The starting design is a 92-residue minibinder that lays two helices against a DUF1652 domain-containing protein from Pseudomonas.

Target: MFLSALELRNIIESSFLPKRCQCTLSPDLSMTVKVYSDRETDHLDLMVTGINAKQLNGCREINDLIAELRSDMQLRTMADAQPLHPDRKAL

Starting design: SRRRPLSPGEEEEDNRYLRELIDLWERVMDKLRRRLGPRAAPRIRPLAKLYRHAVYDLLDEGRRDFARETFERARRIMPPEEVEEARRALEQ

On binder helix 1, L21, W25, V28 and L32 cover a surface running from target N63 to target L17, while D14 and Y17 meet target R60 and D64. On helix 2, P46, L47, K49, L50 and H53 gather around target F2, L3, E7, I11 and C59.

All structures and binding outcomes here are computed, not measured. Each step makes substitutions in the parent, the best design so far, which stays the same unless stated. Residues belong to the binder unless marked as the target's.

## Step 1

Q: L21 rests against target N63, and R63 lies near the like-charged target R60. How does L21Q/R63D affect binding?

A: Predicted binding is impaired. The variant has no reliable pose, so contacts cannot show which substitution is responsible.

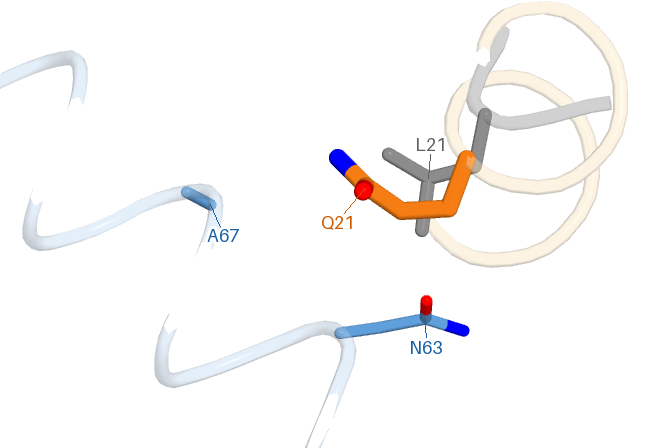
L21Q beside target N63 and A67, with the old side chain gray, the new one orange and target residues blue. Only one of the repeated predictions is pictured each time, with dashes for its possible hydrogen bonds; some don't hold up in repeat predictions, and the text doesn't count them.

## Step 2

Q: L50 sits among target F2, I11, C59 and I62, and H53 touches target F2. Is binding gained or reduced with L50F/H53F?

A: Reduced, by prediction, with no dependable placement. Phenylalanine may crowd the leucine's niche, though either substitution could be at fault.

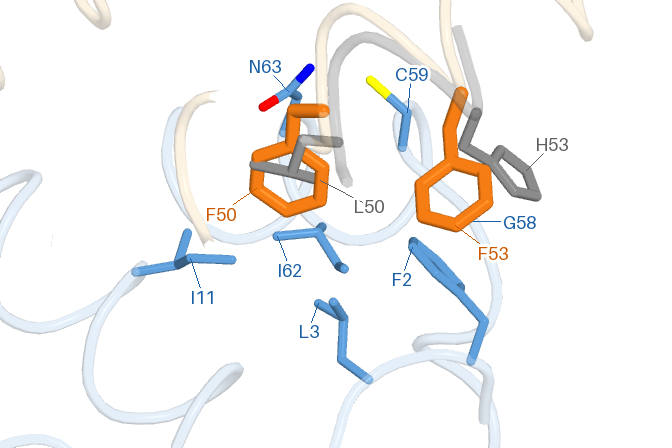
L50F/H53F overlaid on the parent's pose, with target F2, I11, C59 and I62.

## Step 3

Q: P46 touches target E7 and I11, while K49 lies along target L3 and salt-bridges target E7. What happens to affinity with P46V/K49R?

A: Predicted affinity falls, and the pose becomes uncertain. Arginine keeps the charge, so shape may matter at one or both positions.

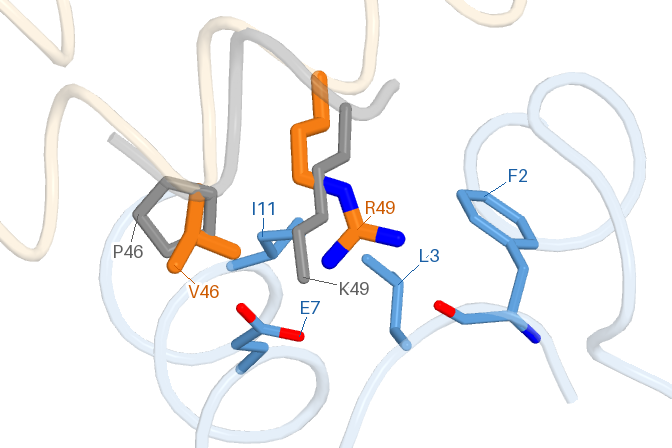
P46V/K49R overlaid on the parent's pose, with target F2, L3, E7 and I11.

## Step 4

Q: R43 grazes target N10 and S14, and L50 occupies its hydrophobic niche. Any binding benefit from R43Q/L50F?

A: None. It is a predicted liability, with no settled pose. L50F has now appeared in two losses, which suggests crowding without isolating it.

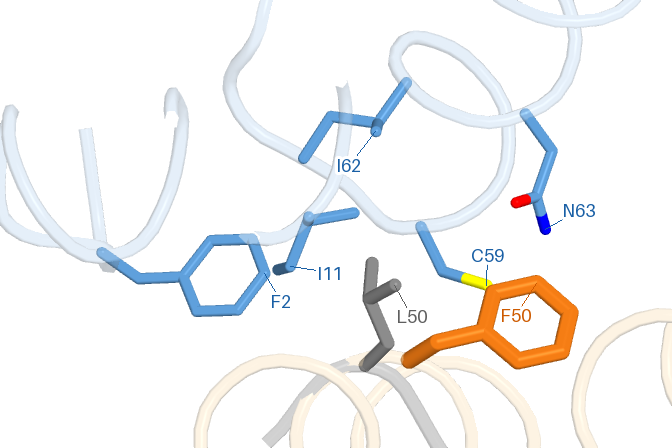
L50F overlaid on the parent's pose, with target F2, I11, C59 and I62.

## Step 5

Q: Y17 hydrogen-bonds to target D64, and L21 leans on target N63. What is the binding outcome of Y17K/L21N?

A: Predicted binding improves greatly, and this becomes the parent. K17 salt-bridges target D64, and N21 adds a hydrogen bond to target N63. L24 also reaches target R70, and W25 target S14. The pair probably suits this polar patch better, though the credit cannot be divided.

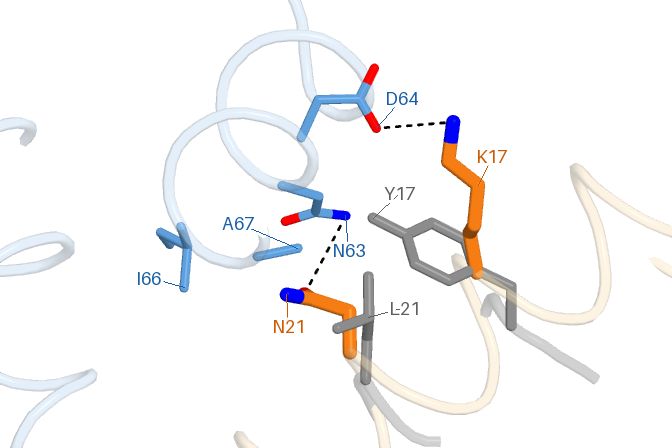
Y17K/L21N with target N63, D64, I66 and A67.

## Step 6

Q: K49 contacts target L3 and pairs with target E7. Does K49F strengthen or weaken binding?

A: Modelled binding weakens sharply, and no trustworthy pose emerges. Phenylalanine cannot form the salt bridge, a likely part of the cost.

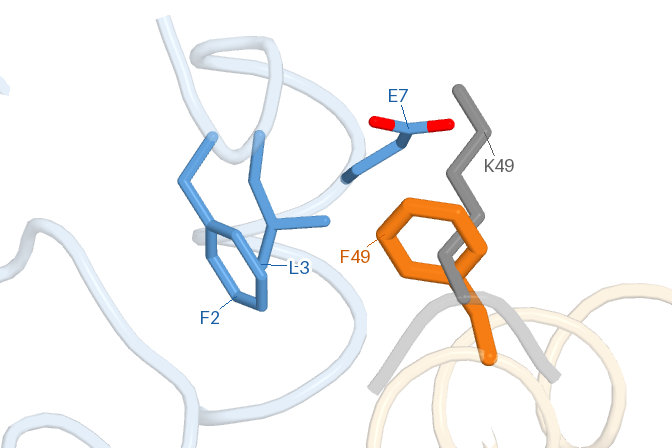
K49F with target F2, L3 and E7.

## Step 7

Q: V28 touches target S14, and K49 meets target L3 and E7. What does V28H/K49I do to affinity?

A: Computed affinity falls steeply. H28 meets target L17 instead, and I49 keeps only target L3. Packing also loosens between N21 and target N63, and between W25 and target S14. The missing salt bridge plausibly contributes, as in step 6.

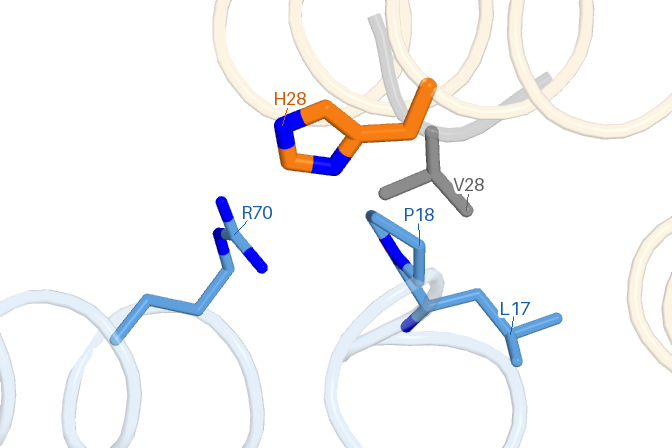
V28H with target L17, P18 and R70, the parent overlaid on the variant's pose.

## Step 8

Q: L18 only brushes target C59 and N63. Does L18F bring any benefit?

A: Little benefit or harm is predicted. F18 lies against target R60, but N21 loses its hydrogen bond to target N63, and R3 nears the like-charged target R60. These effects may cancel.

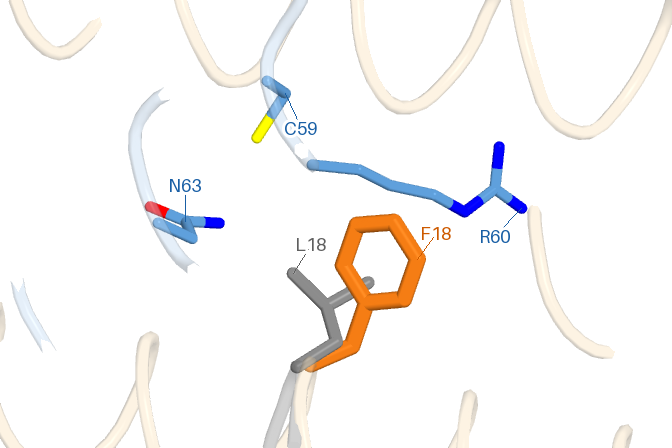
L18F with target C59, R60 and N63.

## Step 9

Q: P46 nestles against target E7 and I11. How does binding fare with P46K?

A: It is predicted to be severely impaired, with no convincing pose. Despite the nearby glutamate, this spot may need proline's compact ring or backbone shape.

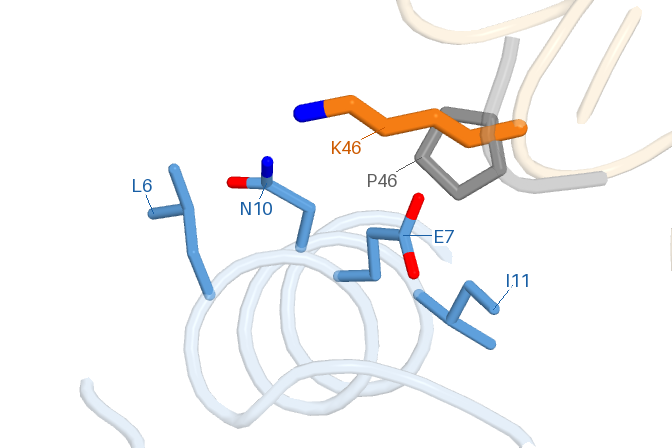
P46K with target L6, E7, N10 and I11.

## Step 10

Q: N21 hydrogen-bonds to target N63, and K31 skims target L17 and P18. Is binding gained or reduced with N21Q/K31Y?

A: Gained, by prediction, and both substitutions carry forward. Q21 touches target N63 without the hydrogen bond, while Y31 settles against target L17 and P18. A ring plausibly suits that nonpolar loop, though its effect is not isolated.

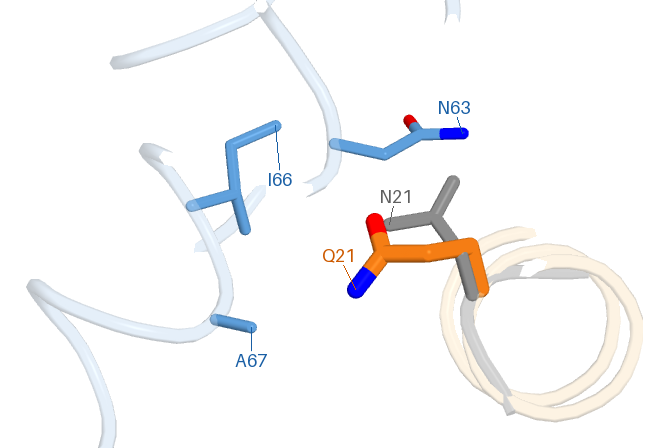
N21Q with target N63, I66 and A67.

## Step 11

Q: Q21 contacts target N63, and V28 target S14. What happens to affinity when Q21D/V28L is introduced?

A: Expected affinity drops sharply. D21 hydrogen-bonds to target N63, but L28 only grazes target S14, S15 and L17, and W25 loses target S14. Leucine may fit poorly, or aspartate's charge may be costly to bury.

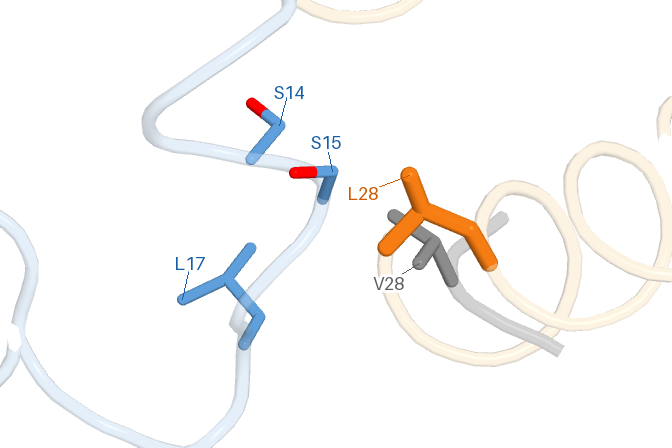
V28L with target S14, S15 and L17.

## Step 12

Q: K17 pairs with target D64, and L50 contacts target F2, I11 and C59. Any benefit from K17E/L50A?

A: None. It is a major predicted liability. E17 faces the like-charged target D64, A50 scarcely reaches its neighbours, and W25 trades target S14 and S15 for target N63. Repulsion and an underfilled niche may both contribute.

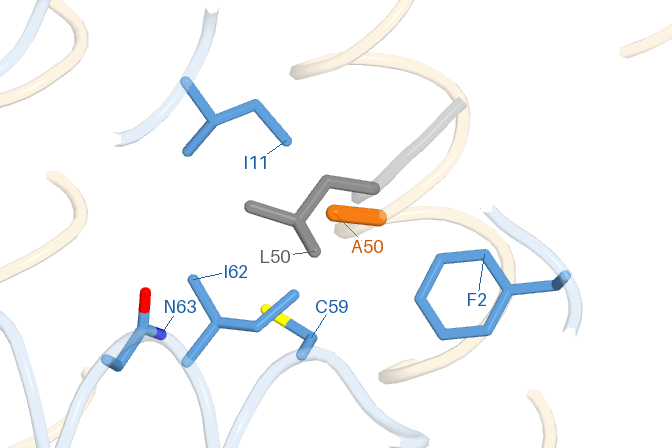
L50A with target F2, I11, C59 and I62.

## Step 13

Q: R3, in a loop, has no consistent partner, while V28 touches target S14. How does R3D/V28E affect binding?

A: Modelled binding is badly impaired. D3 stays unengaged, E28 meets target S15, and W25 loses target I11, S14 and S15. A longer, charged residue at 28 may unsettle the adjacent packing.

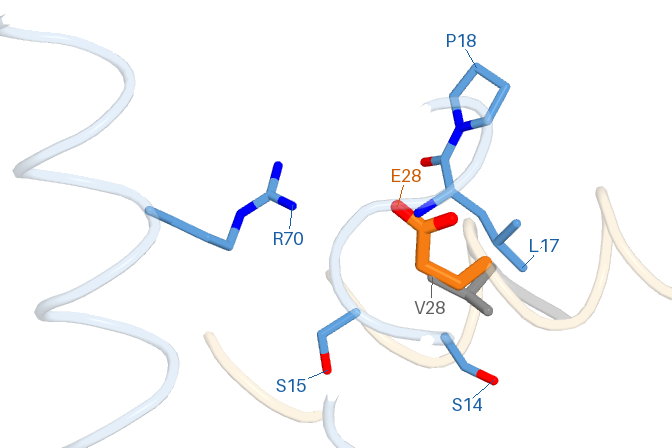
V28E with target S14, S15, L17, P18 and R70.

## Step 14

Q: P46 meets target E7 and I11, and L50 meets target F2, I11 and C59. Is binding gained or reduced with P46L/L50K?

A: Greatly reduced, by prediction, and the binder cannot be placed reliably. Putting a charge in a hydrophobic niche is probably costly, and losing proline may be too.

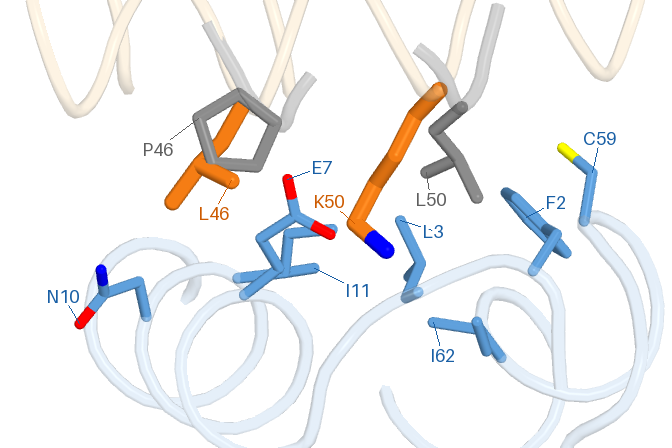
P46L/L50K overlaid on the parent's pose, with target F2, E7, I11 and C59.

## Step 15

Q: W25 covers target I11, S14 and S15. What happens to affinity with W25N?

A: Predicted affinity holds about steady. N25 makes no lasting contact, while L24 picks up target S15. Tryptophan apparently contributes less than its contacts suggest.

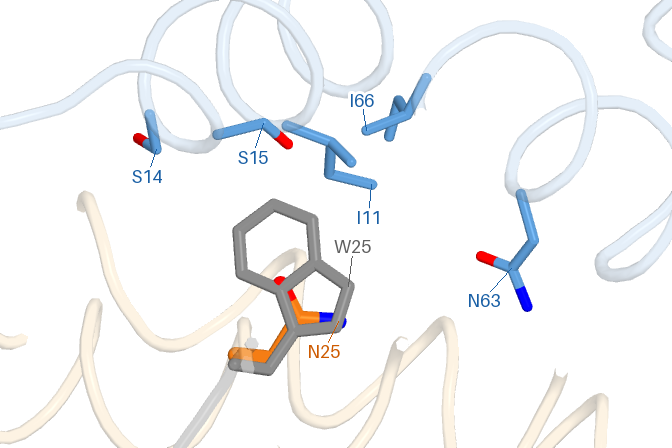
W25N with target I11, S14, S15, N63 and I66.

## Step 16

Q: L18 still lightly touches target C59 and N63. Any benefit from L18F in the present parent?

A: Yes, a predicted benefit, and it is kept. F18 again lies against target R60, and aromatic rings suit arginine's flat, charged group. Unlike in step 8, position 21 has no hydrogen bond to lose, which may explain the difference.

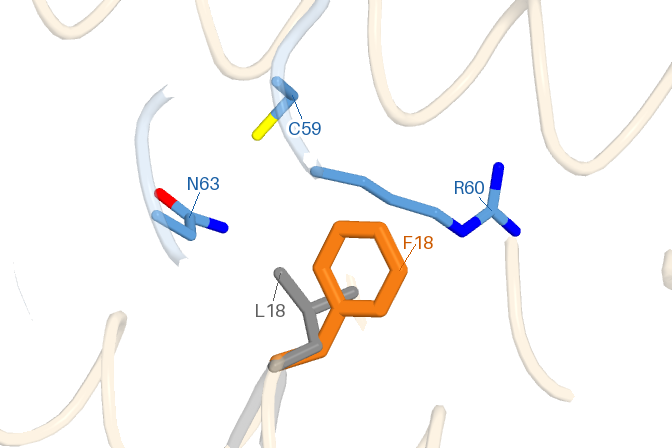
L18F with target C59, R60 and N63.

## Step 17

Q: Loop residue R63 sits near target R60, also positive. What is the binding outcome of R63E?

A: Computed binding is strongly impaired. E63 finds no stable partner. D57 gains a hydrogen bond to the backbone of target C59, but K17 loses its bridge to target D64, which D14 now approaches. Disturbing this charge network may outweigh any repulsion relieved.

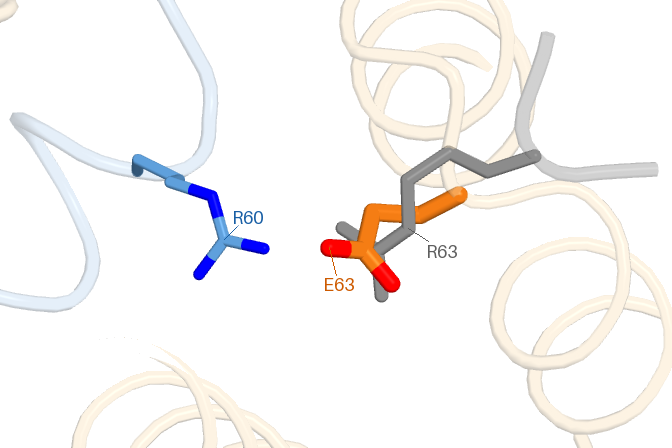
R63E with target R60.

## Step 18

Q: W25 lies among target I11, S14, S15 and I66, and L47 touches target I11. Is binding gained or reduced with W25Y/L47F?

A: A gain is predicted, and this becomes the parent. Y25 contacts target I66 and hydrogen-bonds to target N63, while F47 spans target I11 and S14. V28, K49 and H53 add packing against target S15, E7 and G58, respectively. The two rings may share this surface more effectively, though neither is tested alone.

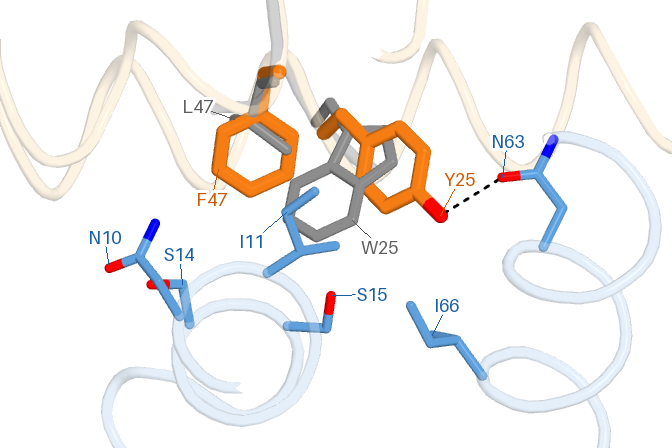
W25Y/L47F with target I11, S14, S15, N63 and I66.

## Step 19

Q: Q21 rests against target N63. What does Q21M do to affinity?

A: Modelled affinity stays about level, so Q21 remains. M21 touches both target N63 and I66, but the added contact brings no evident advantage.

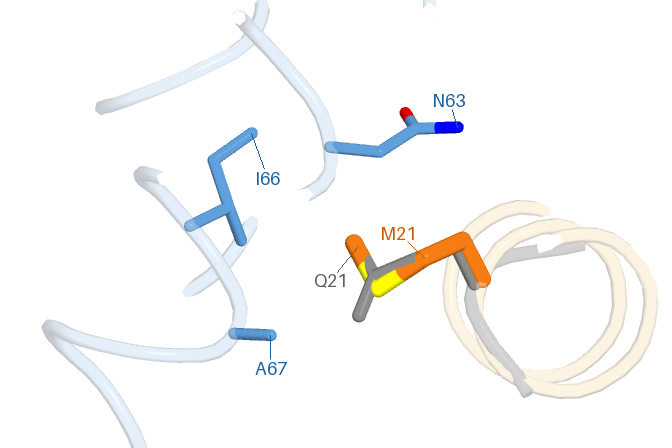
Q21M with target N63, I66 and A67.

## What this target wants

The best design comes from step 18. It carries Y17K/L18F/L21Q/W25Y/K31Y/L47F relative to the start and is predicted to bind far better, with a confidently modelled interface.

Final design: SRRRPLSPGEEEEDNRKFREQIDLYERVMDYLRRRLGPRAAPRIRPFAKLYRHAVYDLLDEGRRDFARETFERARRIMPPEEVEEARRALEQ

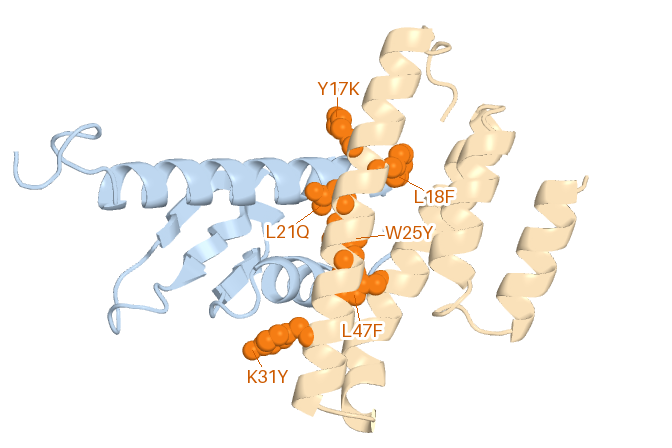
The final complex, with the target pale blue, the binder pale orange and side chains that differ from the start as orange spheres.

On helix 2, the predictions favor proline at 46 against target E7 and I11, lysine at 49 paired with target E7, and leucine at 50 among target F2, I11 and C59. On helix 1, they favor a positive residue at 17 opposite target D64, an uncharged one at 21 beside target N63, and compact valine at 28. D14 and E61 bridge to target R60 but are never varied.

Around these, the predictions favor aromatic rings: F18 by target R60, Y25 by target N63 and I66, Y31 on target L17 and P18, and F47 on target I11 and S14. Only F18 is tested alone, and its benefit depends on the parent.

They argue against replacing P46 or K49, or making R63 acidic, however appealing that looks beside target R60. With less certainty, since the substitutions come in pairs, they also disfavor acids at 17 and 21, larger residues at 28, and small, aromatic or charged residues at 50.